Nanobody substitutions against a Marinobacter DUF4367 protein

The surface this nanobody covered was a stretch of beta sheet, with its neighbouring helices and loops, on a DUF4367 domain-containing protein from Marinobacter. It offered a mixture of aliphatic and aromatic side chains, polar groups on the strands, and several acidic residues along the helices. The structures and outcomes described here were all computed, with no assay behind them.

Target sequence: MKRSCTLLLLSLLFSTAACSSPPVKNTQYDALTAEHVAQFSLSPVATLRIPIEDLSGVKVIGGQGLTFIYPDGSNLYFQSVMASAMGFPDANLHDWPLYLFGLKSGEGSDDAFVQEAMKSKRYVVDEDIAPREIRVFPTHNGKGYWALGPEKSLIVLTDENDTSQLIMINVSGMSEVQIKEIIKGVI

Starting nanobody: QVQLQESGGGLVQAGDSLRLSCAASGRTSSIFAMGWFRQAPGKEREFVAASSGVTYYADSVKGRFTISRNNAKNTVYLQMNSLKPEDTAVYYCVAQRGGFFLAGNPYANGLYWGQGTQVTVSS

Predicted starting complex, target first:
Amino acid sequence: MKRSCTLLLLSLLFSTAACSSPPVKNTQYDALTAEHVAQFSLSPVATLRIPIEDLSGVKVIGGQGLTFIYPDGSNLYFQSVMASAMGFPDANLHDWPLYLFGLKSGEGSDDAFVQEAMKSKRYVVDEDIAPREIRVFPTHNGKGYWALGPEKSLIVLTDENDTSQLIMINVSGMSEVQIKEIIKGVI
Amino acid sequence: QVQLQESGGGLVQAGDSLRLSCAASGRTSSIFAMGWFRQAPGKEREFVAASSGVTYYADSVKGRFTISRNNAKNTVYLQMNSLKPEDTAVYYCVAQRGGFFLAGNPYANGLYWGQGTQVTVSS
């Protein structure tokens, strides 16, 4: 077991046992209200907005996505991922975060896409992020998912009108408050 | 828990070829993707090529570099043809445990790095 197994008495608002998976919360975030923001676009439909005052000393490095390196060593990676790049060009990527974050069971599936999602759940989410909580929230055009770990977080955004693409944000070294501000900039 | 050993670097002339190899050992059953980054003096690490469900390349190396992988040996290869002085860098092997993407993200979850091998291309 990578996480402590604790039996919790849960109210109707908490539908998870602590033994094998983190609790899942439905939440909602207000859009970013800062007066002056920088916009970082991967495409016309994938833009991250960050208040200009939050970018002091931040190094932004382009590549397949955008890497943000903060003065304190924390970092954020912002990218778009296509189903074809995953090796599953015909997959419905709306399902991927459901398996990845344990919202849908893939146990026993012979579907290669589901098997890869379950493998990613084990090694990326459960072992590396080790989240204490999964949050699900609406966005302007779909849903967002946040695996909130002690050091790392993974945010996945879906587009209700595009099953072939995900937006992903990997975060390391940031507080929950800082990550909420990142989320407000992409919803 | 995953160790990476690069080999095949060296000094060559422009137009020459080199083949880099990287073998993974340790807990290798979880490796989803393997690939290469490089870092030239005074520059940030940049993505070169990756092999996962598909292969993909940085634009600067497309058509000249070929990545291939032997999953049974947990080994990735980078065939570098038509080398240019701009290709001079330390080349780092990377492996990613689980996860469905590697390309371009030096901070990917579950990412392991080799020590690097120097490639120098003289004009």

Numbering runs sequentially along each chain and follows no antibody scheme. At the start, the binder's CDR3 supplied most of the contacts, reaching from target strand residues Thr67, Asn75 and Tyr77 to target helical residues Ser120, Tyr123, Glu127 and Asp128. CDR1 lay against target Glu116 and Tyr123, CDR2 met target Ala85, and framework Glu44 formed a salt bridge with target Lys59. Each mutant was made from, and compared with, the best design up to that point, called the incumbent.

1. With Gly53Arg in place, the target was predicted to be engaged far better than by the starting design. The glycine, in CDR2, had only grazed target Met86 and Gly87, whereas the arginine lay against target loop residues Gly87 and Phe88. Its long chain and flat guanidinium group probably covered surface that glycine could not reach. Binder Tyr107 lost its contact with target Ile69, evidently an affordable loss, and this mutant became the incumbent.

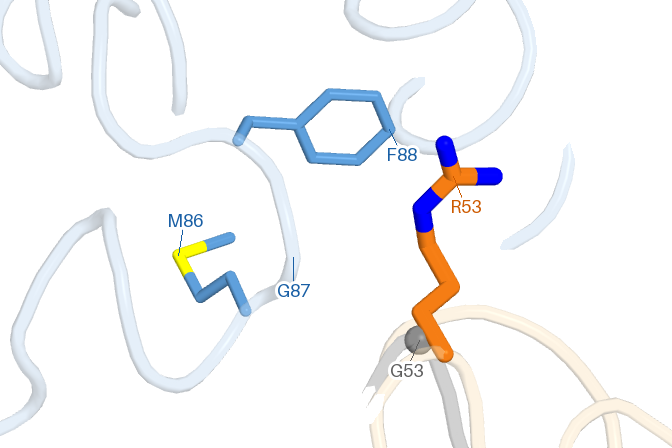
Gly53Arg beside target Met86, Gly87 and Phe88, with the old residue in gray, the new one in orange and the target's residues in blue. Here and below, any dashes link polar atoms that lie close in one sampled model; only those that persist from model to model count as bonds in the text.

2. Basically, Tyr56Ile left predicted binding about where it was. In CDR2, the tyrosine had rested on target Ala85 and hydrogen bonded to its backbone, while the isoleucine merely brushed target Gln64. That bond seemed to be worth little, as often happens when water can take the place of a polar partner. The incumbent kept Tyr56.

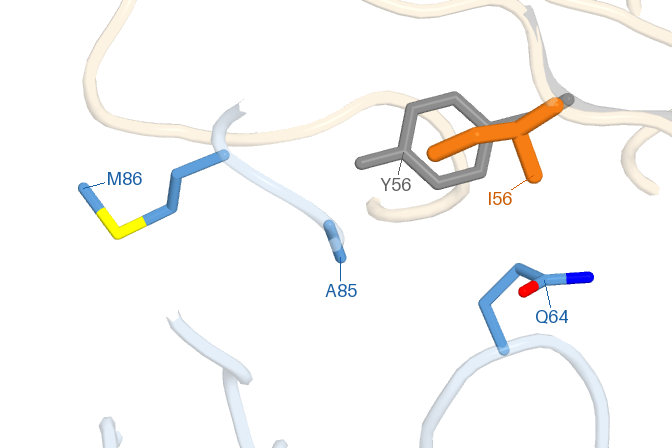
Tyr56Ile with target Gln64, Ala85 and Met86.

3. By the model's reckoning, Gly98Leu/Tyr107Lys was a far weaker binder than the incumbent. In CDR3, Gly98 had sat lightly against the target helix bearing Lys119, Ser120, Tyr123 and Val124, and binder Tyr107 had covered target Thr67 and Asn75. The mutant could not be placed reliably, so its contacts were unknown. Crowding at the helix and loss of a ring over the sheet were both plausible causes. Neither substitution was kept.

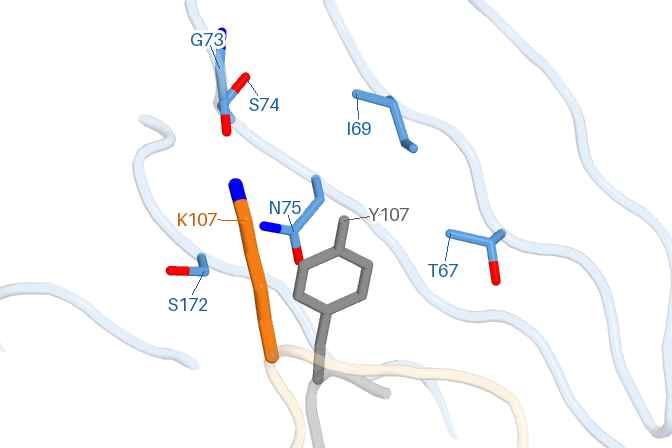
Tyr107Lys, with the mutant laid onto the incumbent's pose, near target Thr67, Ile69 and Asn75.

4. As a result of Arg97Gly, predicted affinity toward the target fell. This CDR3 arginine had leaned on target Tyr123 and formed a salt bridge with target Glu127. Glycine left only glancing contact with target Tyr123 and Val124. The cost could have come from lost packing, lost charge pairing or a floppier loop, since removing the side chain can change all of these at once. Arg97 stayed.

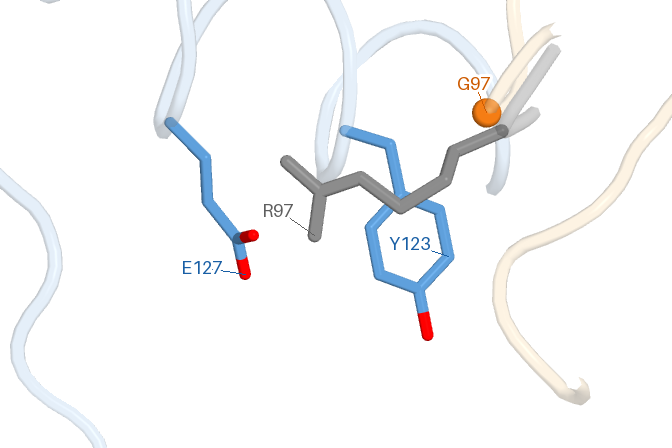
Arg97Gly with target Tyr123 and Glu127.

5. The Phe32Gln/Arg53Trp mutant was compared with the incumbent, and its computed binding was judged far worse. In CDR1, Phe32 had pressed against target Glu116, which the glutamine hardly reached. The tryptophan kept the arginine's contacts with target Gly87 and Phe88 and added Met86, while the backbone of binder Ser29 gained a hydrogen bond to target Lys119. Those additions did not prevent the drop, and the blame could not be divided between the substitutions. Both were discarded.

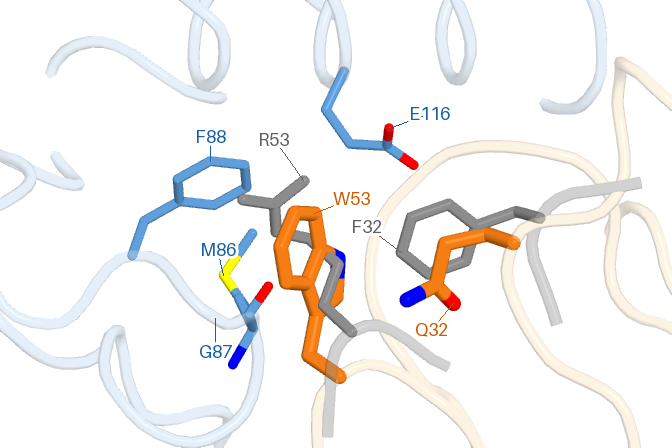
Phe32Gln/Arg53Trp with target Met86, Gly87, Phe88 and Glu116.

6. Gly98Ile/Gly99Asp made modelled binding far weaker. The isolateral contacts of CDR3 changed markedly: isoleucine pressed into target Lys119, Ser120, Tyr123 and Val124, which Gly98 had only skimmed, and the aspartate gave up Gly99's backbone hydrogen bond to target Ser120 for a faint contact with like-charged target Glu116. The binder shifted, losing the bond from its Asn105 to target Asn170, along with the packing of its Tyr107 and Asn109 on target Asn75 and Val124, respectively. The glycines probably let the loop lie close to the helix, and both were retained.

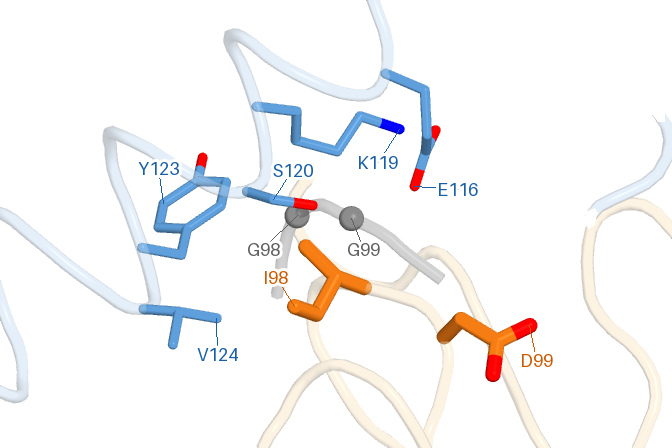
Gly98Ile/Gly99Asp with target Glu116, Lys119, Ser120, Tyr123 and Val124.

7. With Gly104Asp/Tyr107Phe in CDR3, the target was predicted to be engaged less well than by the incumbent. Where glycine had made only light contact, the aspartate packed against target Gly63 and Gln64 and hydrogen bonded to the Gln64 backbone and to target Tyr77. The phenylalanine kept target Thr67 and Asn75 and picked up Ile69, but binder Asn105 lost its bond to target Asn170. The contacts did not readily explain the decline, although stripping water from a carboxylate can cost more than its new bonds repay. The incumbent stood.

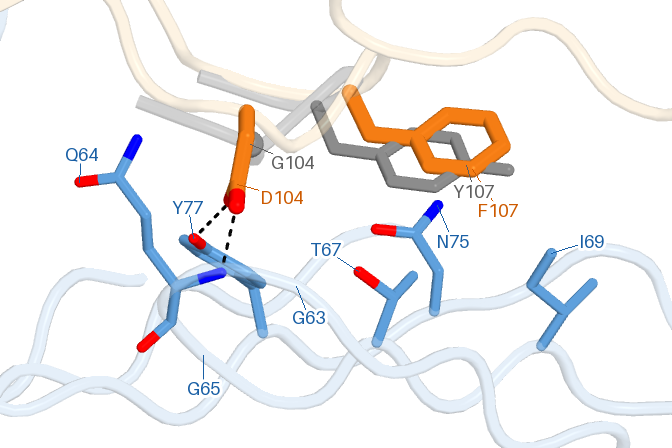
Gly104Asp/Tyr107Phe with target Gly63, Gln64, Thr67, Ile69, Asn75 and Tyr77.

8. Basically, Arg53Phe/Phe100Val pushed predicted binding sharply downward. Phenylalanine at binder position 53 held on to target Gly87 but lost Phe88. In CDR3, valine met the same hydrophobic target residues as Phe100 had: Val81, Met86, Trp96 and Met168. Binder Ala103 and Tyr107 gained packing, while binder Asn105 again lost its bond to target Asn170. Removing the arginine was a reasonable suspect, though this pair did not isolate it. The mutant was dropped.

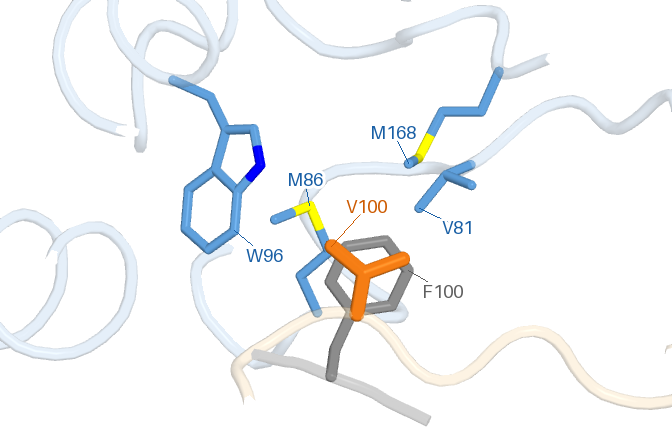
Phe100Val with target Val81, Met86, Trp96 and Met168.

9. By the model's reckoning, Asn109Phe/Gly110Ser was a stronger binder than the incumbent. Asn109, in CDR3, had touched target Val124 and Ile129 and hydrogen bonded to target Asp128 and Asn170. Phenylalanine gave up those bonds, kept the packing and extended it to target Lys152, Ser153 and Asn170. The serine preserved Gly110's backbone bond to target Asp128 and added a bond to the backbone of target Tyr123. Elsewhere, binder Tyr107 regained target Ile69 and binder Asn105 lost its bond to target Asn170. Better filling between helix and strands may have outweighed the lost polar contacts. Both substitutions were carried forward.

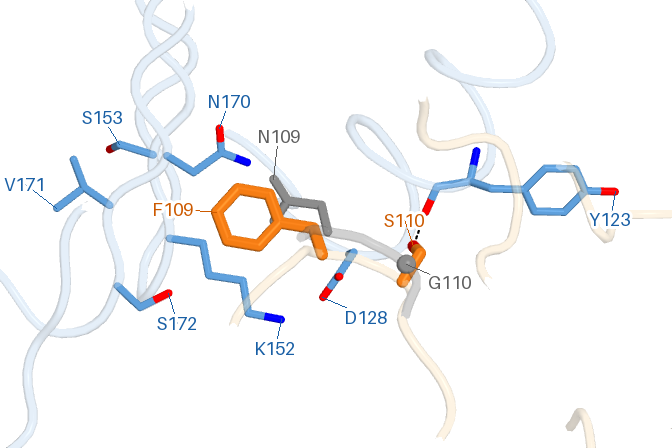
Asn109Phe/Gly110Ser with target Tyr123, Asp128, Lys152, Ser153 and Asn170.

10. As a result of Phe32Lys/Phe101Arg, computed affinity declined. The CDR1 lysine kept the packing on target Glu116 and added a salt bridge to it. In CDR3, arginine traded Phe101's slight contacts with target Gln79 and Ala85 for a hydrogen bond to target Gln64. These apparent gains did not account for the result, and perhaps the new charges were better solvated in the free binder. Neither was adopted.

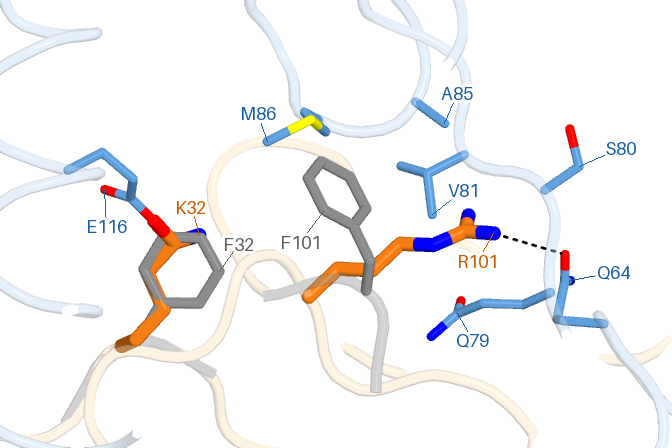
Phe32Lys/Phe101Arg with target Gln64, Gln79, Ala85 and Glu116.

11. Set against the incumbent, Arg97His/Phe109Ile was judged worse in predicted binding. Histidine stayed on target Tyr123 but lacked the salt bridge to target Glu127. Isoleucine contacted target Val124, Asp128 and Ile129, yet fell short of strand residues Lys152, Ser153 and Asn170. Binder Arg27 took up contacts with target Tyr123 and Glu127, and binder Asn105 recovered its bond to target Asn170, without making up the difference. Shorter reach at either position could have been responsible, and the incumbent remained.

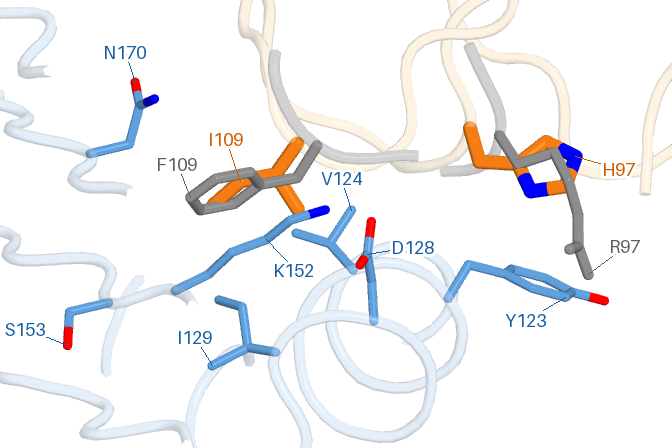
Arg97His/Phe109Ile with target Tyr123, Val124, Asp128, Ile129, Lys152, Ser153 and Asn170.

12. Tyr56Ile/Arg97Lys made little difference to modelled binding. Isoleucine again exchanged the tyrosine's hold on target Ala85 for a faint contact with target Gln64. Lysine lay against target Tyr123 as arginine had, but without the salt bridge to target Glu127. This suggested that a long, positive side chain at binder position 97 mattered more than that particular ion pair. The incumbent was unchanged.

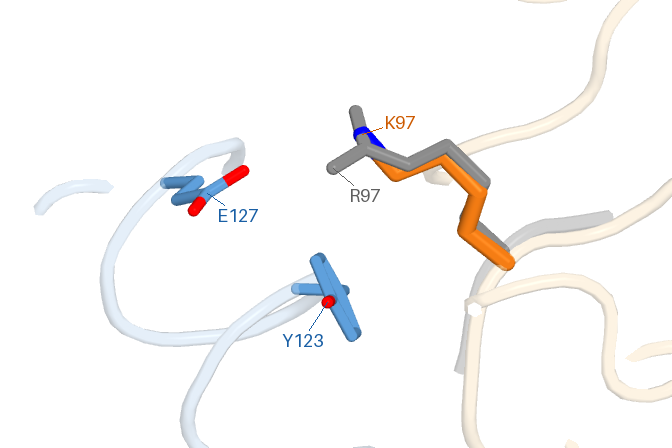
Arg97Lys with target Tyr123 and Glu127.

13. With Ser29Asn/Arg53Thr in place, the target was expected to be held less well than by the incumbent. Position 29, in CDR1, had no consistent target contact before or after. Threonine hydrogen bonded to the backbone of target Met86 but gave up the arginine's packing on target Phe88. That lost reach seemed the likelier cause, in line with the gain when arginine was introduced alone. Both substitutions were left behind.

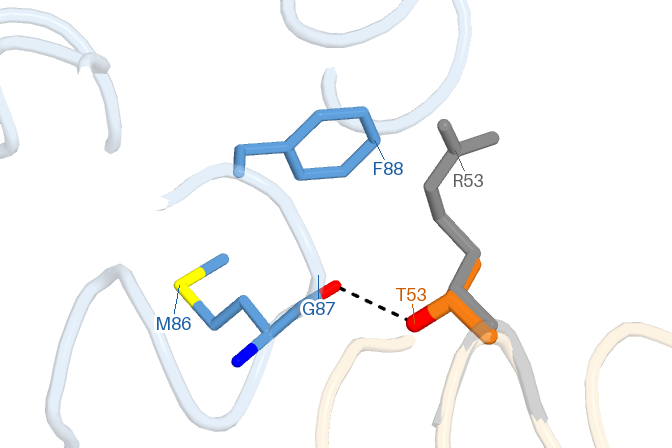
Arg53Thr with target Met86, Gly87 and Phe88.

14. Basically, Arg97Lys/Asn105Ser moved predicted binding neither up nor down to any clear degree. This time lysine reproduced both the packing on target Tyr123 and the salt bridge to target Glu127. Further along CDR3, serine kept the asparagine's contact with target Tyr77 and added a hydrogen bond to target Thr67, and binder Ser110 gained one to target Asp128. Both changes conserved the local chemistry, and the extra bonds brought no evident benefit. The incumbent stayed.

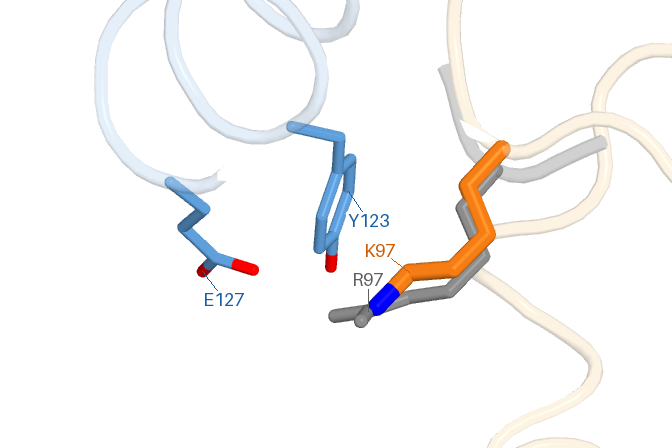
Arg97Lys beside target Tyr123 and Glu127.

15. By the model's reckoning, Phe101Leu/Ser110Ile bound far more weakly than the incumbent. Leucine lost even the light contacts of Phe101. Isoleucine rested on target Val124 but forfeited the serine's hydrogen bonds to target Tyr123 and Asp128, and neighbouring binder Phe109 came off target Ser153. New bonds from binder Ala103 and Asn105 to target Tyr77 and Thr67, respectively, did not compensate. A bulky branched residue at 110 may have unseated this end of CDR3, though the leucine could also have contributed. Neither was kept.

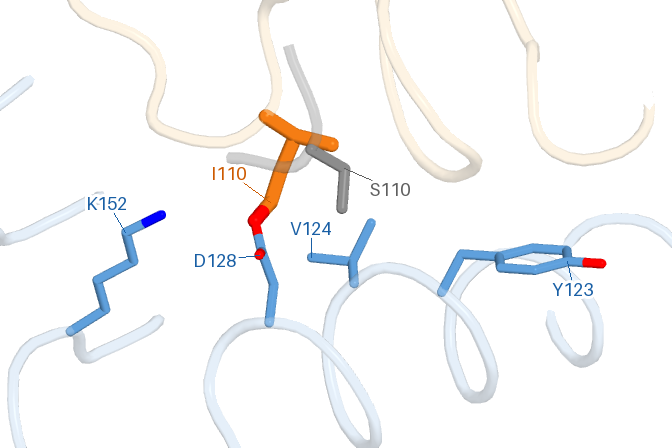
Ser110Ile with target Tyr123, Val124, Asp128 and Lys152.

16. As a result of Phe109Ser, predicted affinity dropped. Serine made a hydrogen bond to target Asp128 but lost all the ring's packing on target Val124, Ile129, Lys152, Ser153 and Asn170. As a lone substitution, it gave the clearest evidence that this site favored a large nonpolar group over a small polar one. Phe109 was retained.

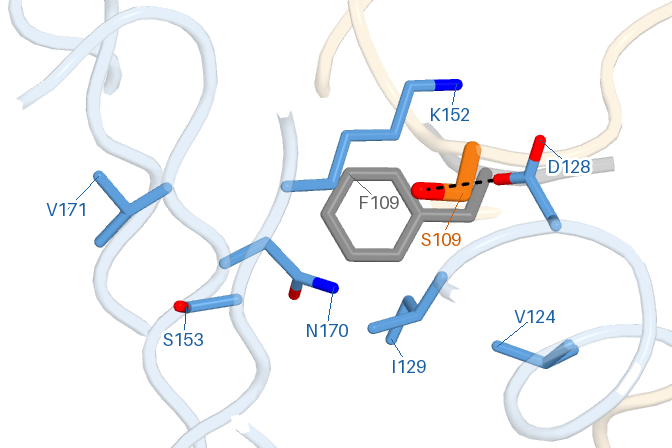
Phe109Ser with target Val124, Asp128, Ile129, Lys152, Ser153 and Asn170.

17. The Phe32Thr/Phe100Gly mutant was compared with the incumbent, and its computed binding was judged better. Threonine packed against target Lys119, where Phe32 had used target Glu116. Glycine replaced Phe100's packing on target Met86 with only light contacts to target Met86, Trp96, Glu116 and Ser120, and the backbone of binder Gly104 gained a hydrogen bond to target Tyr77. The contacts only partly explained a gain from removing two rings. The loops may have settled more easily, but neither substitution could be credited alone. Both were carried forward.

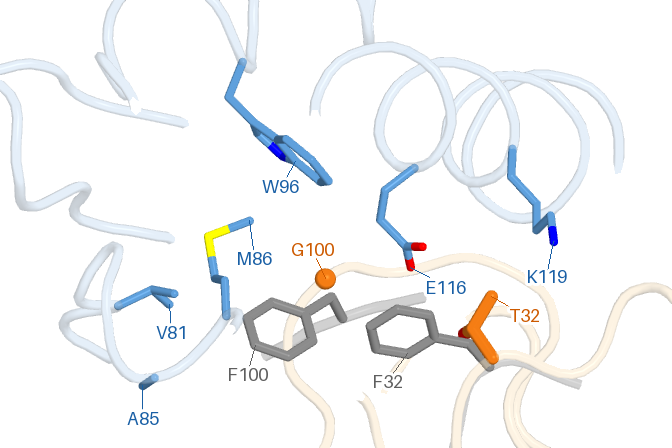
Phe32Thr/Phe100Gly with target Val81, Met86, Trp96, Glu116 and Lys119.

The best design overall was Phe32Thr/Gly53Arg/Phe100Gly/Asn109Phe/Gly110Ser. It had a confidently modelled interface and was predicted to bind far better than the starting nanobody.

Final sequence: QVQLQESGGGLVQAGDSLRLSCAASGRTSSITAMGWFRQAPGKEREFVAASSRVTYYADSVKGRFTISRNNAKNTVYLQMNSLKPEDTAVYYCVAQRGGGFLAGNPYAFSLYWGQGTQVTVSS

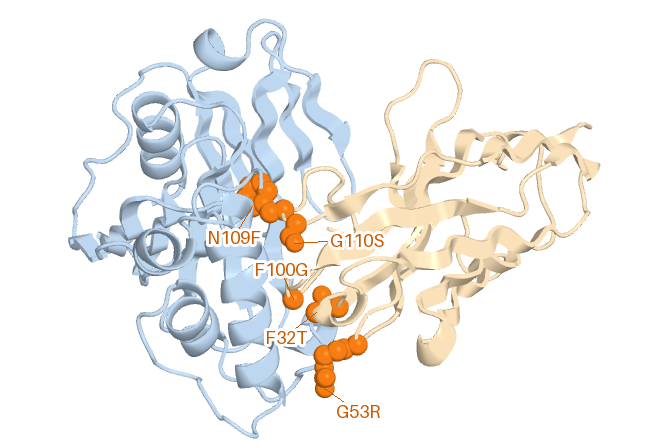
The whole final complex, with the target in pale blue, the binder in pale orange and the side chains that differ from the start as orange spheres.

For this target, the predictions favored arginine at binder position 53 against the target's Phe88 loop, a long positive side chain (arginine or lysine) at 97 beside target Tyr123 and Glu127, and phenylalanine at 109 reaching from target Val124 and Ile129 to the strands. They also favored small binder residues along CDR3: glycine at 98, 99 and 104, serine at 110, and glycine at 100 when paired with threonine at 32 in CDR1. The evidence for those small residues came entirely from double substitutions. Binder Phe101, Tyr107 and Glu44 also contacted the target in the final model, while position 56 tolerated isoleucine and 105 tolerated serine.

The predictions argued against replacing binder Arg53, shortening 97 or 109 substantially, or putting bulky aliphatic groups at 98 or 110. Every pair that introduced a charge at binder position 32, 99, 101, 104 or 107 also fared worse. Extra hydrogen bonds and salt bridges were an unreliable guide, and the favored designs combined a few well-placed large side chains with a CDR3 backbone that could lie close to the target.